The target is a PIN-like domain-containing protein from Gammaproteobacteria.

Target sequence: MKWAFIDYENIGCLSKVDLSAYSKVVLFLGAKQPKIDLGEKKYDTPINLVLVQLKATQSNNLDFHLSYYLGKYDSEAPSGVSFDIISNDNGFSPLIAHVKVNGRSCKQVKVASAVTVNVVVAYKLSAL

Starting minibinder sequence: GKKRPNIRITLAYLDPDAPPLVFDYEELLEQLNLDEDEEVSDEELERRLEEAREYYRKKYPDYDFEIDIEDLVEQ

The two are predicted to dock like this:
Amino acid sequence: MKWAFIDYENIGCLSKVDLSAYSKVVLFLGAKQPKIDLGEKKYDTPINLVLVQLKATQSNNLDFHLSYYLGKYDSEAPSGVSFDIISNDNGFSPLIAHVKVNGRSCKQVKVASAVTVNVVVAYKLSAL
Amino acid sequence: GKKRPNIRITLAYLDPDAPPLVFDYEELLEQLNLDEDEEVSDEELERRLEEAREYYRKKYPDYDFEIDIEDLVEQ
């Protein structure tokens, strides 16, 4: 079972994320991003989205709030749950290492931008 | 105590031919009519949540979704 922590300010849309892989999705929205674009992927099973809108526009504000909520959710999550941080920002590496030392399976998941052609996965998979 | 509401949405498509969803969080806040400085009873909050649910059911009839407050933290 996995929970996702999504740096929406960084990735800009959810089209490259399979939300059905997660039993909980925590979405961090920058102060200037009121639109949540689910992309063209359609989910016929319930997707659980927690929306955290950040009000301050200070540099690194999302990173600090994501770290805070990650700690809170770590204390609440069952021991079998692993965490994915979804962002292309390499600044999360020290946080991830610390979370792992404290016993929580945690990794970063990077995504292609919405404008970038499919560079990692064959486009035929996304067309199914 | 004063609550800092994060909003939880549970959604699924009802119609696979429905257009993709782009959800507007500012619109959601308007429909909930919540002021961060306002203290609201649990009963009034649930009433506002149900009004917001009715608004989105009419706006997006091709989706099945719920709107709730996510209570992450013991204060």
């Amino acid at each position: 079972m996995k929970w996702a922590f999504i740096d929406y300010e960084n990735i800009g849309c959810l089209s490259k994320v399979d939300l059905s892989a997660y039993s909980k999705v925590v979405l961090f929205l920058g102060a200037k991003q009121p639109k949540i674009d689910l992309g063209e992927k359609k989910y016929d099973t319930p997707i659980n989205l927690v929306l955290v809108q950040l009000k301050a526009t200070q540099s690194n504000n999302l990173d600090f709030h994501l770290s805070y909520y990650l700690g809170k959710y770590d204390s609440e999550a069952p021991s079998g749950v692993s965490f994915d941080i979804i962002s292309n920002d390499n600044g999360f590496s020290p946080l991830i290492a610390h979370v792992k030392v404290n016993g929580r399976s945690c990794k970063q998941v990077k995504v292609a931008s919405a404008v970038t052609v499919n560079v990692v996965v064959a486009y035929k998979l996304s067309a199914l | 105590g004063k609550k800092r509401p994060n909003i939880r949405i549970t959604l699924a498509y009802l119609d696979p031919d429905a257009p993709p969803l782009v959800f507007d969080y500012e619109e959601l806040l308007e429909q909930l009519n919540l002021d961060e400085d306002e203290e609201v009873s649990d009963e009034e909050l649930e009433r506002r949540l149900e009004e917001a649910r009715e608004y989105y059911r009419k706006k997006y009839p091709d989706y099945d979704f719920e709107i709730d407050i996510e209570d992450l933290v013991e204060q």

All structures and outcomes here are computed, and none has been tested by experiment.

## Design 1

The binder carries Val22Phe and Phe23Ala. Val22 lies against target Lys35 and Asp37, while Phe23 contacts target Ile36 through both its side chain and a backbone hydrogen bond. Predicted affinity falls sharply, and the starting design is kept. The model cannot place this variant reliably, perhaps because alanine leaves a hydrophobic gap or phenylalanine crowds position 22.

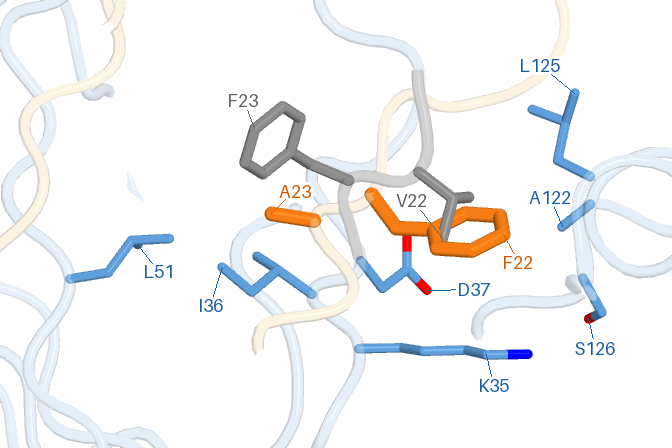
Val22Phe and Phe23Ala near target Lys35, Ile36 and Asp37, with old side chains gray, new ones orange and target residues blue. Here and below, any dashes link polar atoms that lie close in one sampled model; the text follows the consensus of the predictions, so the two can differ.

## Design 2

Glu26Gln alters a helix residue touching target Pro34. Glu70Arg replaces a strand residue that forms a salt bridge with target Lys24, touches Val50 and hydrogen-bonds to Tyr73. The pair ranks worse and is dropped. Its binding mode is uncertain, but arginine would plausibly be repelled by target Lys24.

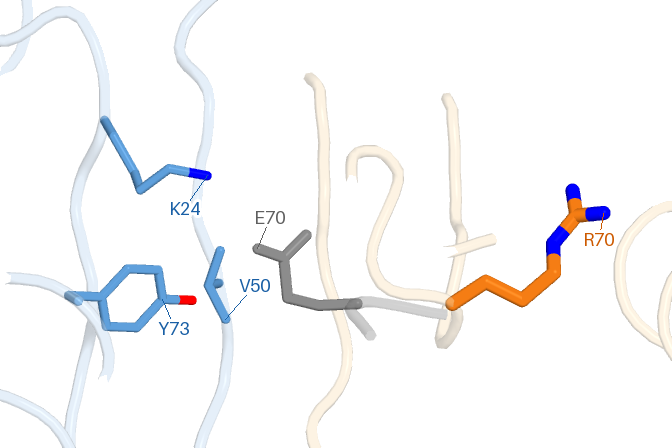
Glu70Arg, overlaid on the earlier pose, with target Lys24, Val50 and Tyr73.

## Design 3

Thr10Pro changes a first-strand residue resting on target Pro46, and Pro16Gly a loop residue whose backbone hydrogen-bonds to target Lys42. By the model, this variant is less likely to bind, and it is set aside. No dependable pose emerges. Proline lacks a backbone amide hydrogen and may disrupt the strand, while glycine could loosen the loop.

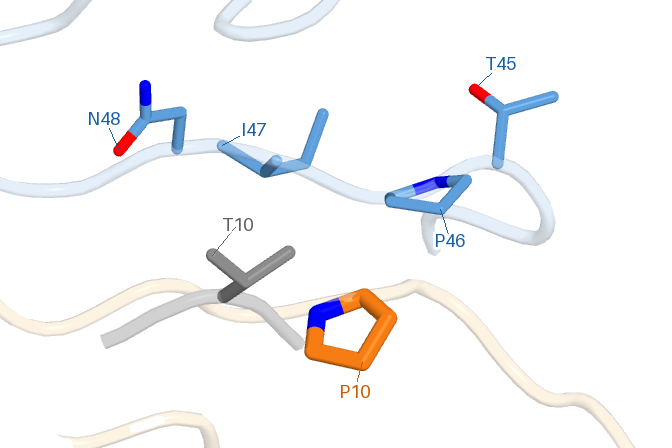
Thr10Pro, overlaid on the earlier pose, near target Pro46 and Asn48.

## Design 4

Ile7Arg accompanies Glu70Leu. The Ile7 backbone pairs with target Leu51, and Glu70 meets target Lys24, Val50 and Tyr73. The ranking is much worse, so the starting design stays. The complex is too uncertain to interpret directly, though leucine cannot make glutamate's polar bonds and arginine may put a charge in hydrophobic surroundings.

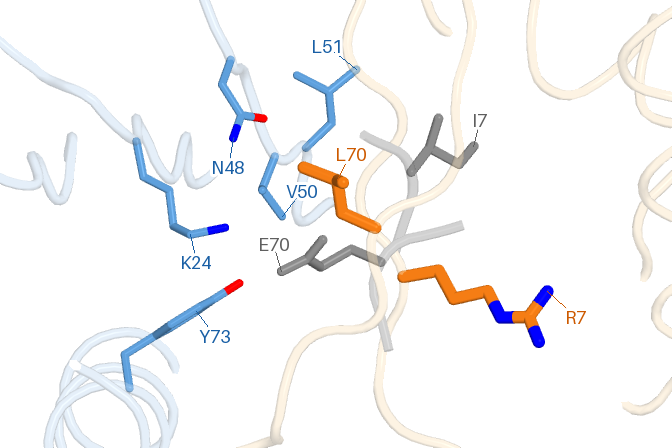
Ile7Arg and Glu70Leu, overlaid on the earlier pose, with target Lys24, Val50, Leu51 and Tyr73.

## Design 5

Pro16Arg and Glu36Asp both lie in loops, where Pro16 hydrogen-bonds to target Lys42 and Glu36 forms a salt bridge with target Lys55. Predicted affinity is about level, and neither mutation is retained. Arg16 only grazes target Lys42 and Asp44, and the shorter Asp36 makes no lasting contact, suggesting that both original interactions are dispensable.

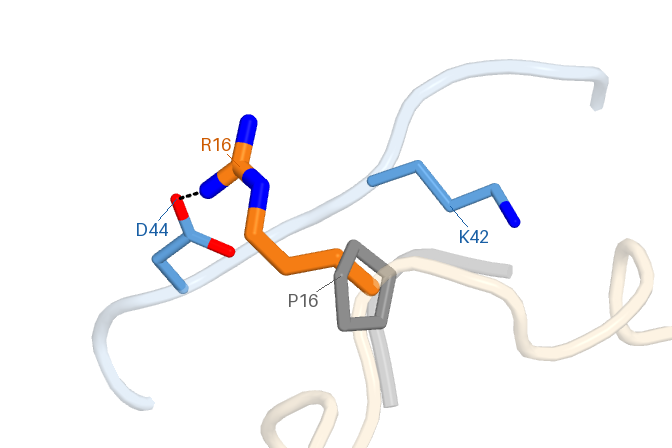
Pro16Arg beside target Lys42 and Asp44.

## Design 6

Thr10Arg is combined with Asp71Glu. Thr10 touches target Pro46, whereas Asp71, in the third strand, has no stable partner on the target. Predicted affinity rises substantially, making this the best design so far. Arg10 keeps the Pro46 contact, and Glu71 forms a salt bridge with target Lys72, probably thanks to its longer reach. Binder Tyr13 also trades a backbone bond with target Tyr43 for a hydrogen bond to the Lys41 backbone. Either mutation could account for the gain.

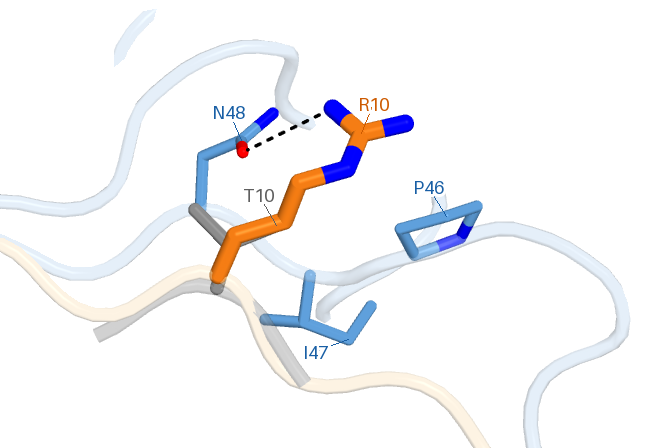
Thr10Arg with target Pro46, Ile47 and Asn48.

## Design 7

Asn6Ile and Ala12Gln both sit in the first strand. Asn6 touches target Val52 and hydrogen-bonds to Tyr69, and Ala12 rests on target Pro46. The variant ranks better and becomes the best design so far, the base for what follows. Ile6 packs against both Val52 and Tyr69, while Gln12 stays on Pro46. A branched, nonpolar side chain may suit the valine and aromatic ring better than an amide, although Gln12 could also contribute.

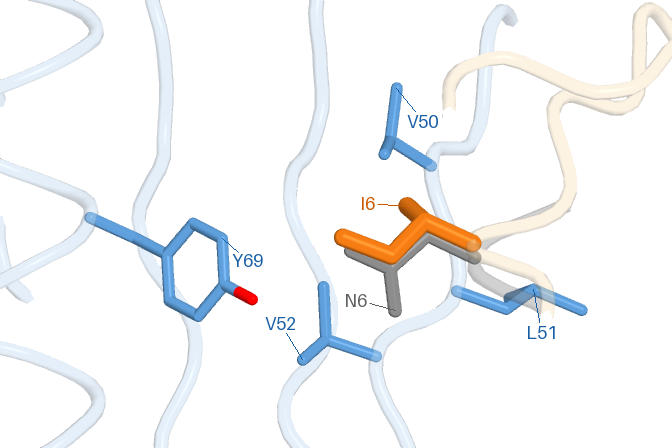
Asn6Ile among target Val50, Leu51, Val52 and Tyr69.

## Design 8

Asp17Trp replaces a loop residue that brushes target Lys42, and Asp24Tyr a second-strand residue salt-bridged to target Lys35. The ranking hardly moves, and the mutations are not kept. Trp17 remains peripheral, while Tyr24 lies against target Pro34 and Lys35, where packing may offset the lost charge pair.

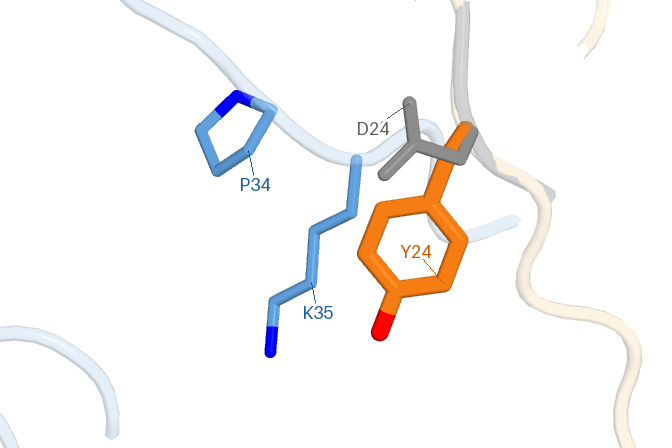
Asp24Tyr beside target Pro34 and Lys35.

## Design 9

Tyr25Phe and Leu28Gln alter the first helix. Tyr25 nestles among target Leu29, Pro34, Leu51 and Gln53, and Leu28 lightly touches target Leu51. The model finds this variant far less likely to bind, so it is discarded. Phe25 preserves the tyrosine's contacts, Gln28 loses touch with the target, and the bonds from binder Asp24 to target Lys35 and binder Glu70 to target Tyr73 disappear. The missing hydroxyl, or a polar residue beside a hydrophobic patch, may be responsible.

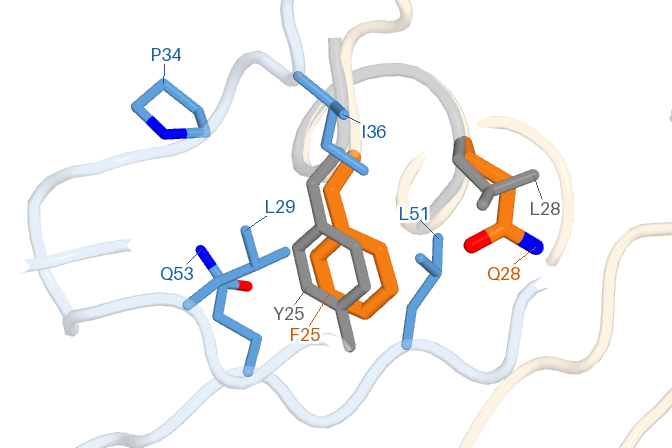
Tyr25Phe and Leu28Gln with target Leu29, Pro34, Ile36, Leu51 and Gln53.

## Design 10

Glu26Asp is paired with Asp68Gly. In the best design so far, Glu26 touches target Pro34, hydrogen-bonds to Gln53 and forms a salt bridge with Lys55, while Asp68 has no regular target contact. Predicted affinity is essentially unchanged, and the pair is not adopted. Asp26 keeps only the Pro34 contact and Gly68 makes none, so the lost polar bonds appear to add little.

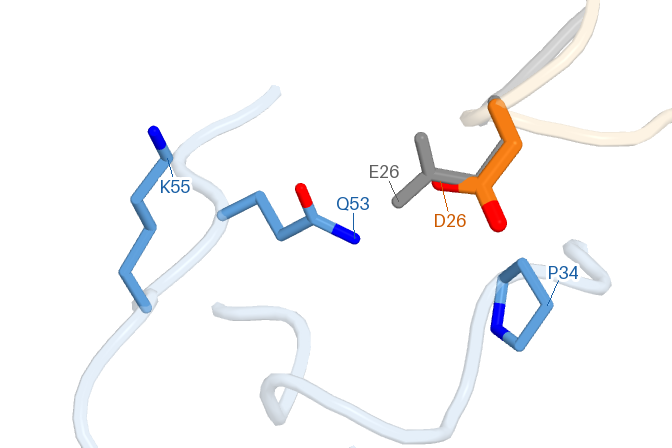
Glu26Asp near target Pro34, Gln53 and Lys55.

## Design 11

Ile9Phe changes a strand residue that pairs with the target Leu49 backbone and touches Leu51. Leu21Asn changes a loop residue that both pairs with and packs against target Leu38. Predicted affinity falls steeply, and the variant is rejected. These contacts persist and Asn21 adds a hydrogen bond to the target Lys41 backbone, but binder Glu70 loses its salt bridge and Tyr25 its packing on target Pro34. Phenylalanine may be too bulky here, or asparagine too polar.

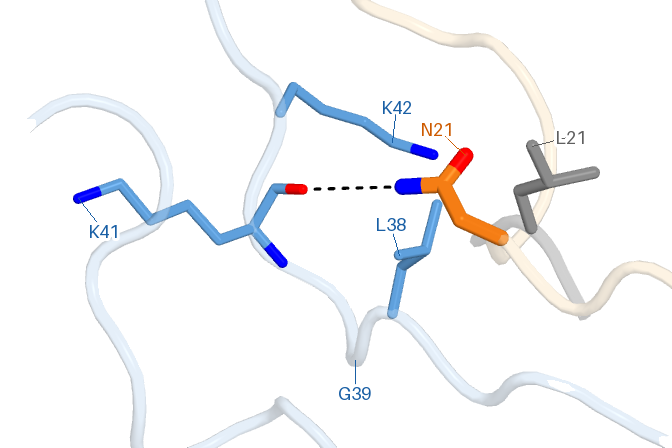
Leu21Asn with target Leu38, Gly39, Lys41 and Lys42.

## Design 12

Tyr13His comes with Tyr25Trp. Tyr13 lies on target Lys42 and Tyr43 and bonds to the Lys41 backbone, while Tyr25 contacts target Leu29, Pro34, Leu51 and Gln53. The result ranks worse and is not carried forward. His13 bonds to the Tyr43 backbone instead, Trp25 no longer packs on Pro34, and binder Asp24 loses its salt bridge. Together with design 9, this hints that position 25 prefers tyrosine, though neither design isolates it.

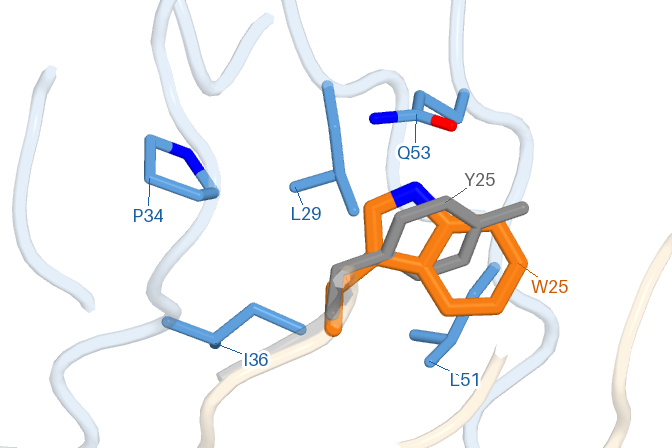
Tyr25Trp among target Leu29, Pro34, Ile36, Leu51 and Gln53.

## Design 13

Asp17Ser and Phe23Leu replace residues that skim target Lys42 and pack on target Ile36, respectively. The modelled likelihood of binding stays about the same, as does the best design so far. Ser17 has no persistent contact, and Leu23 reaches target Ile36 and Leu38. Given design 1, position 23 may need hydrophobic bulk without needing a ring. Binder Glu70 loses its salt bridge at no evident net cost.

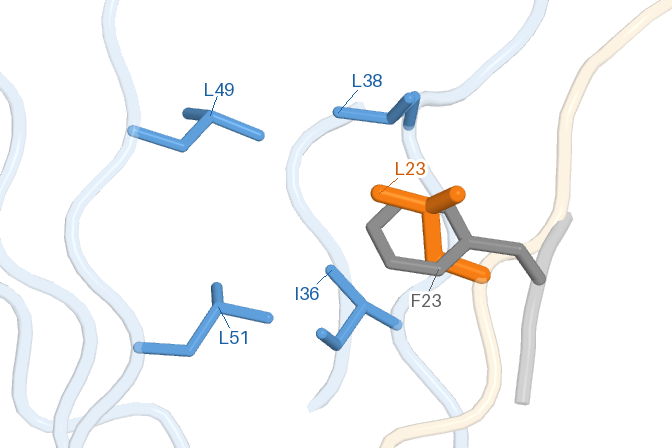
Phe23Leu with target Ile36, Leu38, Leu49 and Leu51.

## Design 14

Arg10Tyr and Leu11Met are neighbors in the first strand. Arg10 rests on target Pro46 and Asn48, and the Leu11 backbone pairs with target Ile47. Predicted affinity falls, and both mutations are dropped. The original contacts survive and Met11 also touches target Leu38, so the contacts do not explain the decline.

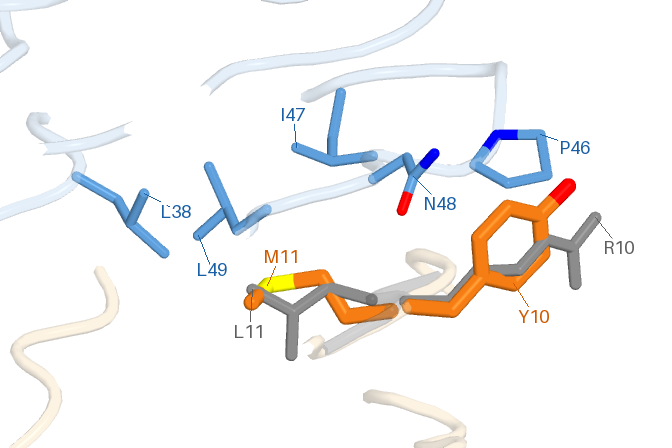
Arg10Tyr and Leu11Met with target Leu38, Pro46, Ile47 and Asn48.

## Design 15

Ile6Arg replaces the side chain on target Val52 and Tyr69, and Ser41Asp a loop residue with no lasting target contact. This design ranks worse and is left behind. Asp41 stays clear of the target. Arg6 keeps the packing and hydrogen-bonds to target Tyr73, but it approaches target Lys72, where repulsion between positive charges may outweigh the new bond.

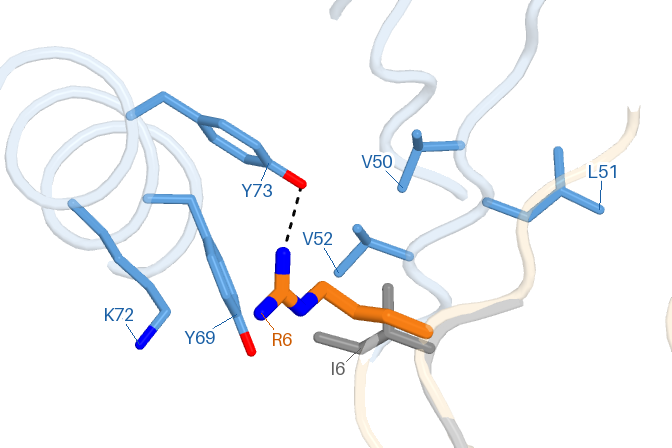
Ile6Arg near target Val52, Tyr69, Lys72 and Tyr73.

## Design 16

Ile7Arg is combined with Arg10Thr. Ile7 pairs with the target Leu51 backbone, and Arg10 touches target Pro46 and Asn48. Binding becomes much less likely by the model, and the variant is discarded. No reliable pose is found. Thr10 was compatible with the starting complex and Arg7 also appears in design 4, so Arg7 is the likelier cause, though it is never tested alone.

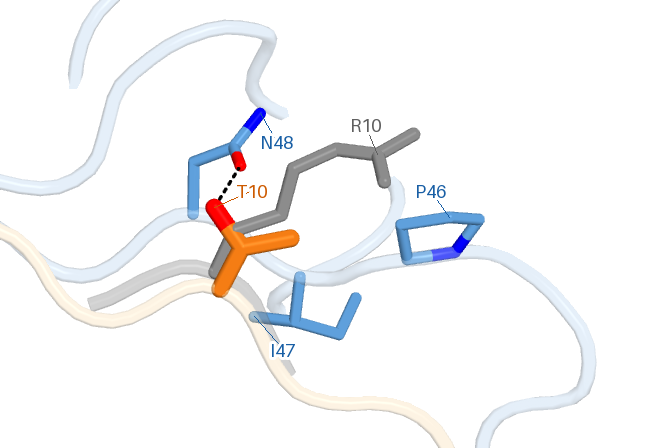
Arg10Thr, overlaid on the earlier pose, with target Pro46, Ile47 and Asn48.

## Final design and target preferences

Design 7 is the best overall. It carries Asn6Ile, Thr10Arg, Ala12Gln and Asp71Glu, ranks far better than the start and has a confidently predicted interface.

Final sequence: GKKRPIIRIRLQYLDPDAPPLVFDYEELLEQLNLDEDEEVSDEELERRLEEAREYYRKKYPDYDFEIDIEELVEQ

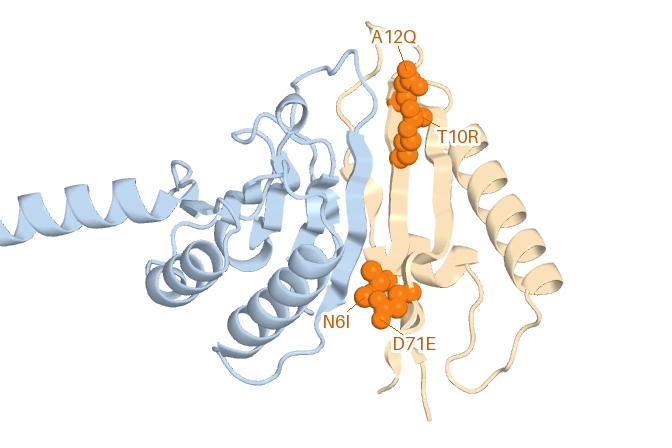
The final complex, with the target pale blue, the binder pale orange and side chains that differ from the start as orange spheres.

The predictions favor a binder that pairs along two target strands: binder positions 7, 9 and 11 with target Leu51, Leu49 and Ile47, and positions 21, 23 and 25 with target Leu38, Ile36 and Pro34. Preferred binder side chains are aliphatic at 6, 7, 9, 11, 21 and 28, phenylalanine or leucine at 23, and tyrosine at 13 and 25. Arg10 and Gln12 suit target Pro46, and glutamates at 70 and 71 complement target Lys24 and Lys72. Binder positions 16, 17, 24, 26, 36 and 68 tolerate at least some change.

The model disfavors designs with arginine at binder positions 6, 7 or 70, proline at 10, alanine at 23, or polar residues at 21 or 28. Because mutations always come in pairs, these single-position preferences remain inferences.